# Reading a Minibinder's Interface with a Phage Protein

The binder covers a stretch of β-strands and neighboring loops on a phage protein from Sharonstreetvirus, a surface that mixes nonpolar side chains with accessible backbone groups. The target sequence may be just one domain of that protein. A structure prediction model supplies every structure and binding outcome here; none comes from an assay.

Target sequence: MPKLTRIYVKVTADEVMGIHTDNSGMQFSLGVVMAQVFEMEIGETPFLLAVHLATNGHKYVVTDVRSGCQWPDHIQQAHFHDEQGRKLGLVAAAKQYVDDYLTRAARNQAGPMKVAARIVSWPPIRDALVEAEVIEPDEIYPVIE

Starting binder: SKRERVRRGYRRYLRRMKEIQDRQDEFESVEDQFEELRRLMRSFLRFVERVTGKPAEEFNLFL

Computed backbone of the complex, before any changes:
Amino acid sequence: MPKLTRIYVKVTADEVMGIHTDNSGMQFSLGVVMAQVFEMEIGETPFLLAVHLATNGHKYVVTDVRSGCQWPDHIQQAHFHDEQGRKLGLVAAAKQYVDDYLTRAARNQAGPMKVAARIVSWPPIRDALVEAEVIEPDEIYPVIE
Amino acid sequence: SKRERVRRGYRRYLRRMKEIQDRQDEFESVEDQFEELRRLMRSFLRFVERVTGKPAEEFNLFL
Repeated sequence: MPKLTRIYVKVTADEVMGIHTDNSGMQFSLGVVMAQVFEMEIGETPFLLAVHLATNGHKYVVTDVRSGCQWPDHIQQAHFHDEQGRKLGLVAAAKQYVDDYLTRAARNQAGPMKVAARIVSWPPIRDALVEAEVIEPDEIYPVIE
Repeated sequence: SKRERVRRGYRRYLRRMKEIQDRQDEFESVEDQFEELRRLMRSFLRFVERVTGKPAEEFNLFL
């Protein structure tokens, strides 16, 4: 059985949880989620992505592990089935969601290379963990560049 | 205070999340593990609503 990993994620800013600001001026708080991590190449760049429950416990979402930034929207019911109607596991459903997102982005003049460049531009979550003096950042995702 | 009660609840929530991770061998599947986690997450959100009197979404604890 695949092992789940805890990761840090950027969530909606909240004064109780603590507010951080990245170099783009975006405010956020730090959350922790339990996820399956997988690799996916987008454009010519490999990414570590994570599929997990959104922090409200309702929907599955995909997050970029390096930045802790959630991809938009959520994994839909249809993504849990292949073209023959067979059920897919969580990582396969997540990959189908990513493929659908990339297809829609390409229709809106954002090809895979442009999407990848945008994601690479997101500040790493490590900067916020250092600012927050998180003691054990490596225990949650030890291989992050 | 309400802030302190929510913060204590969140720390307890994180401990229970760690316990679910550590008890991986007790689950038959990843999906079962996520369902246990979903119940925990919903329970925490209900706790926040009780303490603050506001929908959890207004408290901005998007998870």

The binder has 63 residues, forming two helices and a tail. Its first helix runs from the target's Val16 past Val32 and Met34 to the target's N-terminus. Its second covers the target's Leu4, Leu53 and the loop around Gly57. This design is the first running best, and each candidate makes substitutions in the running best of the moment.

## 1. V30Y + R38L + F62L

In silico, V30Y + R38L + F62L should sharply lower affinity for the target. The model cannot place this candidate reliably. In the starting binder, Val30 meets the target's Met1, Pro2 and Gln36, Phe62 touches its Thr12, and Arg38 hydrogen-bonds to the backbone of its Gly57 and His58. A leucine side chain cannot make those bonds, but any of the three substitutions could be responsible.

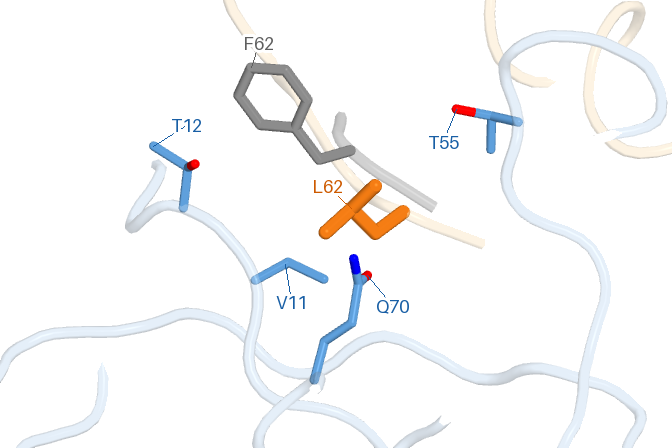
F62L near the target's Val11, Thr12, Thr55 and Gln70, with the old side chain gray, the new one orange and target residues blue. These views use one predicted model apiece and draw its polar contacts as dashes; the discussion ignores those that don't recur across predictions.

## 2. M17Q

Per the model, binding after M17Q moves steeply downward, and no dependable complex emerges. The binder's Met17, in the first helix, lies against the target's Arg6, Val32, Val33 and Met34. Glutamine has similar reach but a polar tip, which probably suits this largely greasy patch poorly.

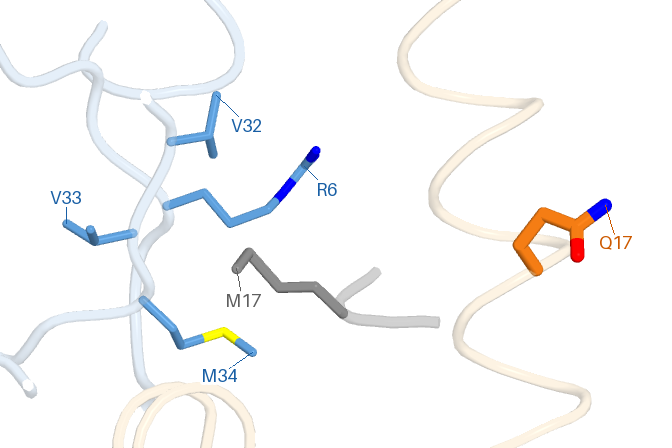
M17Q, overlaid on the earlier pose, with the target's Arg6, Val32, Val33 and Met34.

## 3. Y10F + F27Y + L37E

Adding Y10F + F27Y + L37E should make binding much weaker. The candidate's placement is uncertain, leaving only the old contacts to read. The binder's Tyr10 rests on the target's Met17, Phe27 grazes the target's Met1, and Leu37 meets the target's Met34. A charge beside that methionine is a plausible cost, though it is not tested alone.

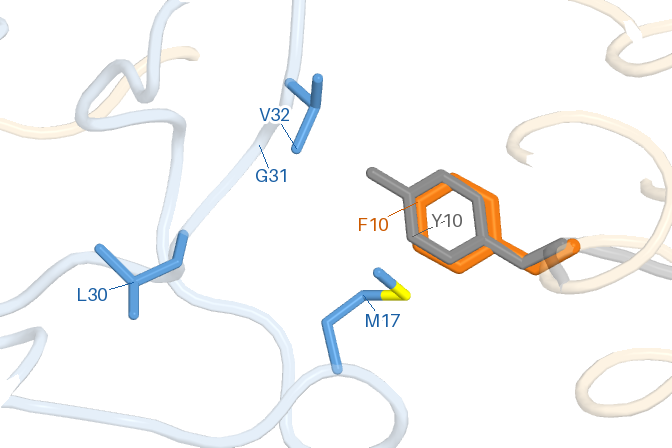
Y10F, overlaid on the earlier pose, with the target's Met17, Leu30, Gly31 and Val32.

## 4. Q21V

It seems that Q21V is unfavorable to predicted binding. The binder's Gln21, in the first helix, hydrogen-bonds to the target's Arg6 and Leu4 backbone. Valine keeps contact with the target's Met34 and touches its Lys3 and Leu4, but forms neither bond. The binder's Met17 and Lys18 also lose touch with the target's Arg6. Nonpolar contact apparently cannot replace the amide here.

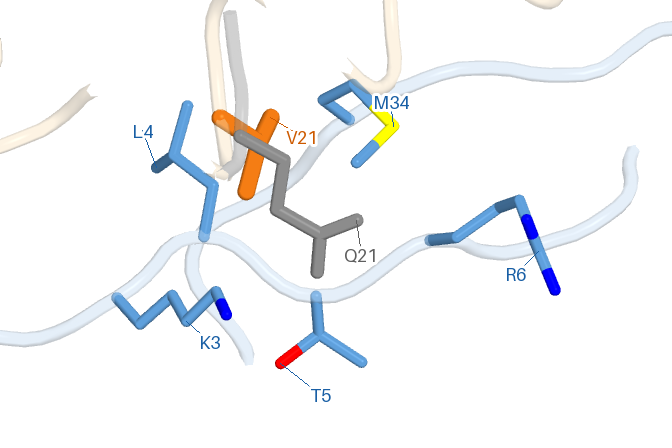
Q21V among the target's Lys3, Leu4, Arg6 and Met34.

## 5. R3Y + M17V + F59R

In silico, R3Y + M17V + F59R should greatly lower affinity. No trustworthy arrangement is found. Beforehand, the binder's Arg3 touches the target's Val16, and Phe59 in the tail only brushes the target's Asp14. Valine at binder position 17 is nonpolar but short. Together with M17Q, this suggests a need for both reach and nonpolar character, although the other substitutions cloud the comparison.

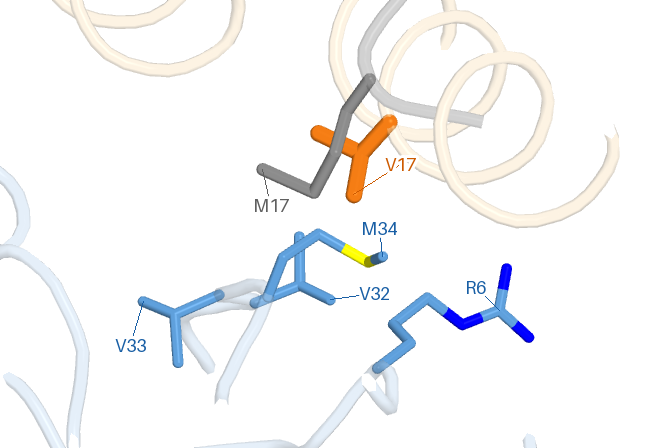
M17V beside the target's Arg6, Val32, Val33 and Met34.

## 6. E58L

Per the model, binding after E58L moves upward. Glu58, in the binder's tail, has no consistent partner. Leucine settles against the target's Val11, Met17 and Thr55, and its backbone hydrogen-bonds to Thr55.

The binder's Phe59 and Asn60 also gain hydrogen bonds to the backbone of the target's Thr12 and Thr55, respectively, as does Tyr10 to the target's Leu30. A nonpolar anchor seems to help the tail lie down. This candidate becomes the running best.

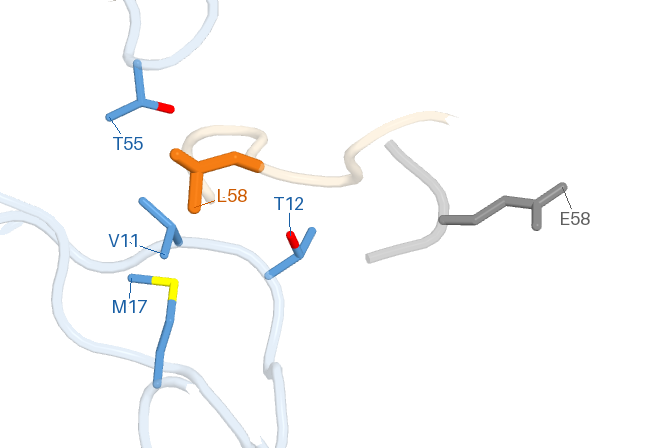
E58L, with the old binder overlaid on the new pose, near the target's Val11, Thr12, Met17 and Thr55.

## 7. V30E + M41Q

Adding V30E + M41Q should make binding tighter. Both sit in the second helix. Where Val30 touches the target's Met1 and Pro2, glutamate keeps Met1, reaches Leu90, and hydrogen-bonds to Gln36 and the Leu90 backbone. Gln41 trades methionine's contacts with the target's Leu53, Thr55 and Gly57 for a hydrogen bond to its Ala54 backbone.

Each new polar group finds a partner, which may explain the gain, but the credit cannot be divided. Both are carried forward.

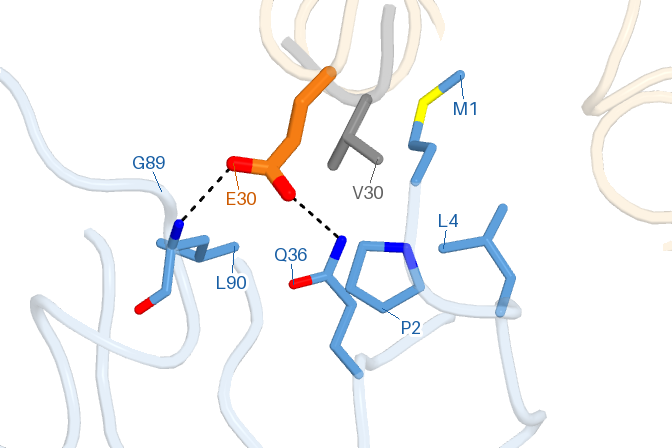
V30E with the target's Met1, Pro2, Gln36 and Leu90.

## 8. Y13F

It seems that Y13F is inconsequential for predicted binding. The binder's Tyr13, in the first helix, hydrogen-bonds to the backbone of the target's Val32. Phenylalanine lacks the hydroxyl but leans against the same valine, perhaps compensating. The running best keeps tyrosine.

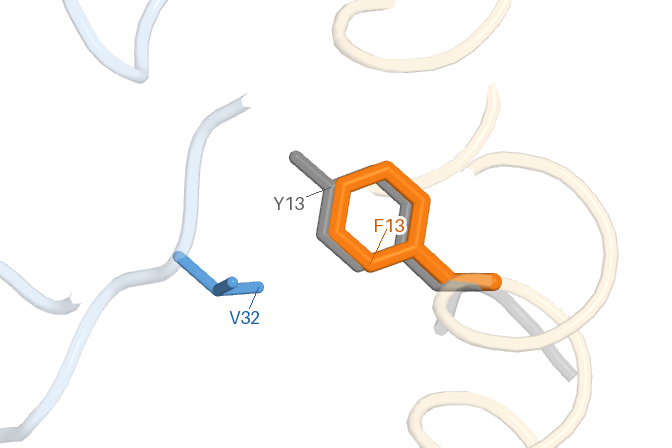
Y13F beside the target's Val32.

## 9. K18D + E31R + R42K

In silico, K18D + E31R + R42K should not appreciably alter affinity. The binder's Lys18 only skims the target's Met34, whereas aspartate forms a salt bridge with the target's Arg6. Arg31 gives up glutamate's salt bridge with the target's Lys87. Lys42 rests against the target's Gly57, which arginine merely grazes. The gains and losses may cancel, and none of these substitutions is kept.

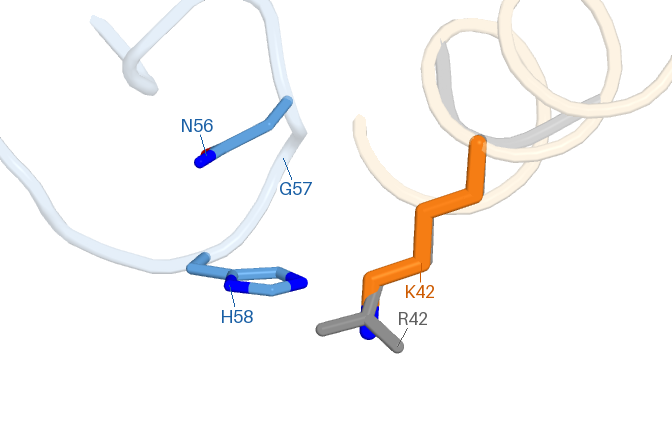
R42K near the target's Asn56, Gly57 and His58.

## 10. F34L + R42K

Per the model, binding after F34L + R42K moves far downward, with no reliable docking. The binder's Phe34, in the second helix, fits among the target's Leu4, Gln36, Leu53, Tyr60 and Leu90. Arg42 has only glancing contacts, and R42K was part of the previous, neutral candidate. Losing the ring is therefore the likelier cause.

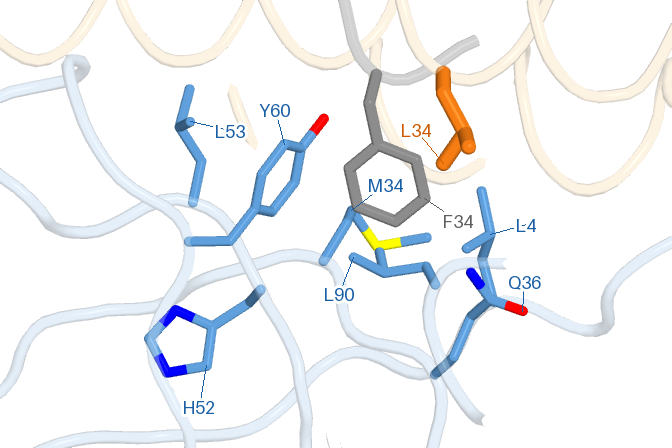
F34L among the target's Leu4, Gln36, Leu53, Tyr60 and Leu90.

## 11. R3Y + F27M + L45A

Adding R3Y + F27M + L45A should make binding tighter. At the start of the first helix, Arg3 by now only skims the target's Val16, while tyrosine lies against it, and the binder's Lys2 joins in. Met27, like the phenylalanine it replaces, hardly reaches the target's Met1. Ala45 loosens leucine's contact with the target's Asn56.

Covering valine with an aromatic ring is a reasonable explanation, but it is not isolated. All three substitutions enter the running best.

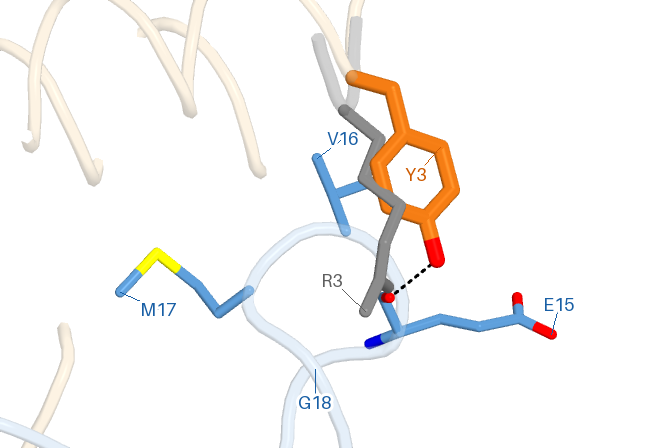
R3Y with the target's Glu15, Val16, Met17 and Gly18.

## 12. L37F

It seems that L37F is strongly unfavorable to predicted binding. Phenylalanine touches the same target residues as the binder's Leu37, namely Leu4 and Met34. Elsewhere, the binder's Tyr10 loses its bond to the target's Leu30, and Glu30 loses its packing against the target's Gly89 and Leu90. The bulkier ring may nudge the helices out of position, though the local contacts do not explain so large a drop.

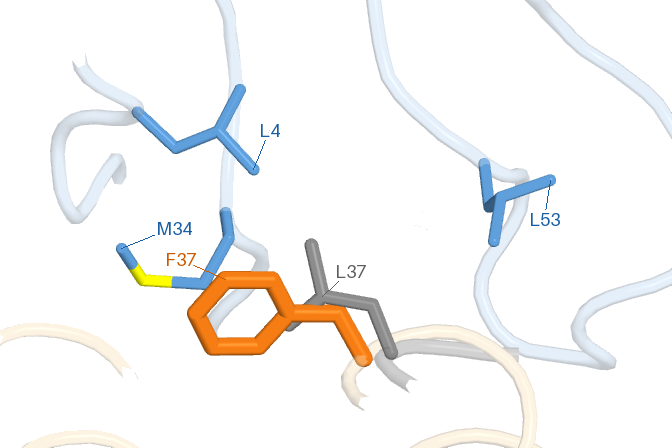
L37F near the target's Leu4, Met34 and Leu53.

## 13. F34L + K54S

In silico, F34L + K54S should lower affinity. Of the target residues surrounding the binder's Phe34, leucine retains only Leu90. At the base of the tail, Ser54 forfeits lysine's salt bridge to the target's Asp14 and hydrogen bond to its Ala13 backbone. Either loss could matter, but both candidates carrying F34L fall behind, consistent with a pocket that needs the larger ring.

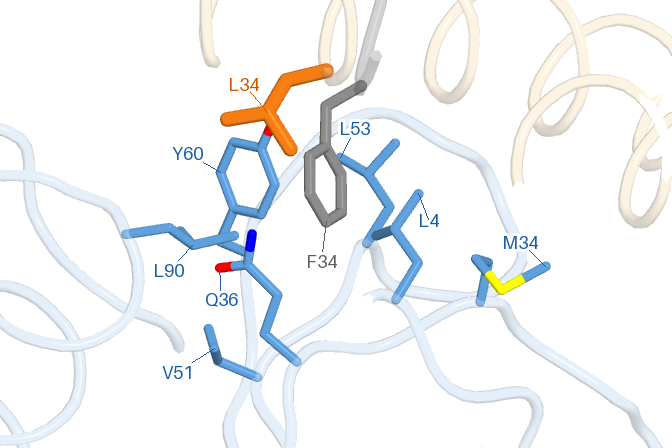
F34L with the target's Leu4, Met34, Leu53, Tyr60 and Leu90.

## 14. Y13K + D25V + L61Y

Per the model, binding after Y13K + D25V + L61Y moves sharply downward. The complex is too uncertain to interpret. The substitutions remove the binder's Tyr13 ring from the target's Val32 and eliminate Asp25's salt bridge with the target's Lys3. They also enlarge the tail's Leu61, which nestles against the target's Cys69, Gln70, Trp71 and Trp122. Their effects cannot be separated.

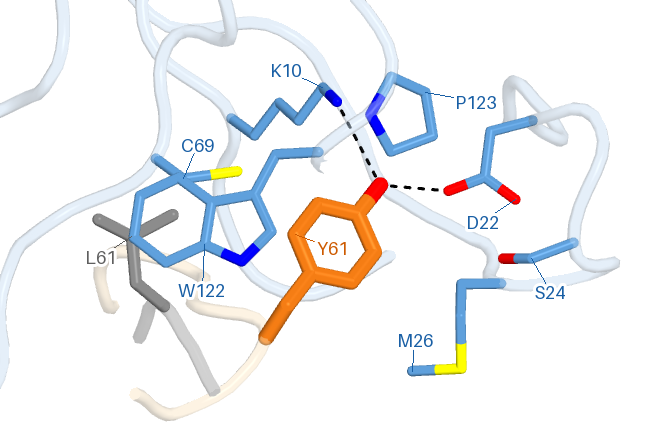
L61Y near the target's Lys10, Met26, Cys69 and Trp122.

## 15. Q33V + Q41S + L58Y

Adding Q33V + Q41S + L58Y should make binding much weaker. The binder shifts on the target. Val33 keeps glutamine's contact with the target's Leu4 but loses Met1, and the shorter Ser41 drops the bond to the target's Ala54. Leu58 by this stage sits among the target's Val9, Ala54, Thr55 and Gln70, whereas tyrosine finds no lasting contact. It may be too large for that site, although all three substitutions shed interactions.

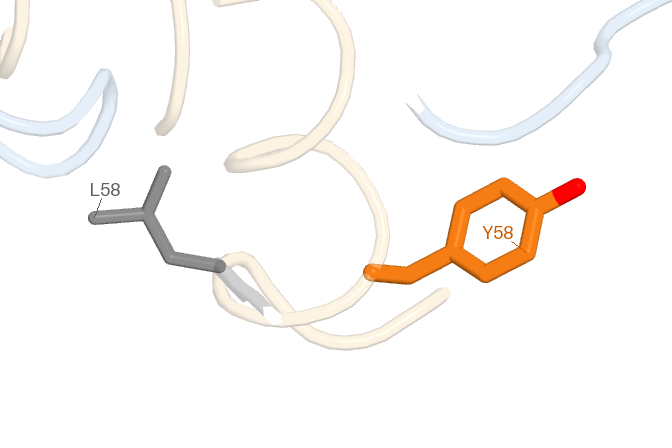
L58Y, with the old binder overlaid on the new pose and no target residue near enough to draw.

## 16. Y13V + Q24H + E31A

It seems that Y13V + Q24H + E31A is highly unfavorable to predicted binding. The model settles on no credible placement. The binder's Gln24 lies along the target's Lys3 and Leu4 and bonds to the Leu4 backbone, a geometry histidine may not reproduce. Glu31 only brushes the target's Lys87. At binder position 13, phenylalanine is tolerated while lysine and valine appear in much poorer candidates, hinting that the ring matters.

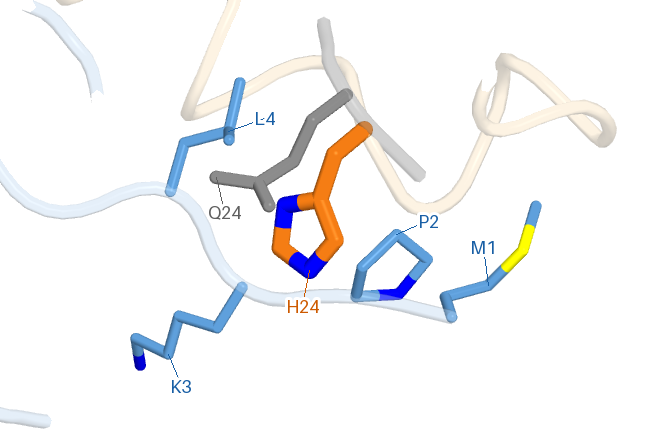
Q24H beside the target's Met1, Pro2, Lys3 and Leu4.

## 17. A56I

In silico, A56I should leave affinity about the same. Like Ala56 in the binder's tail, isoleucine touches the target's Val11 and makes a backbone hydrogen bond to Thr55. It adds packing against the target's Met17 and Thr55, but the binder's Phe59 loses packing against the target's Thr12, possibly offsetting that gain. Alanine stays.

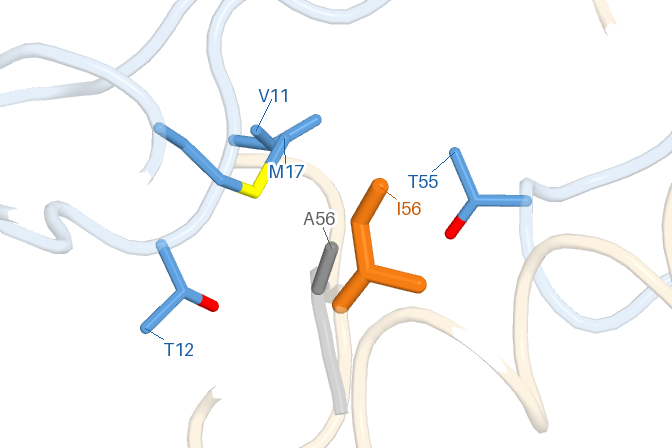
A56I with the target's Val11, Thr12, Met17 and Thr55.

## The overall best design

Candidate 11 is the overall best, carrying R3Y + F27M + V30E + M41Q + L45A + E58L. Its interface is modelled with confidence, and its predicted binding is far better than the starting binder's.

Final binder: SKYERVRRGYRRYLRRMKEIQDRQDEMESEEDQFEELRRLQRSFARFVERVTGKPAELFNLFL

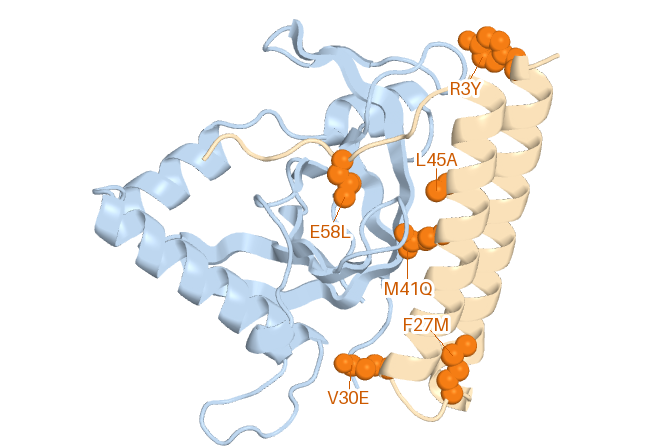
The final complex, with the target pale blue, the binder pale orange and side chains that differ from the start as orange spheres.

## What this target wants from a binder

The predictions favor a closely fitted nonpolar core. That means a long methionine at binder position 17 over the target's Val32 to Met34, leucine at 37 against its Leu4 and Met34, and probably phenylalanine at 34 beside its Leu53, Tyr60 and Leu90. An aromatic ring at binder position 13 appears to suit the target's Val32.

Around that core, they favor polar side chains that reach the target's backbone. The binder's Gln21 has the most direct support. Its Gln24, Glu30, Arg38 and Gln41 fit the pattern, as do salt bridges from Asp25 and Lys54, but these are tested only in combinations. The same caution applies to Tyr3 over the target's Val16.

In the tail, the predictions favor leucine at position 58. In the final model, the binder's Phe59 and Leu61 extend that nonpolar contact while pairing their backbones with the target's strands.

The changes to avoid are a polar or short residue at binder position 17, a bulky ring at 37, loss of the amide at 21 and, with less certainty, a smaller residue at 34 or a larger one at 58.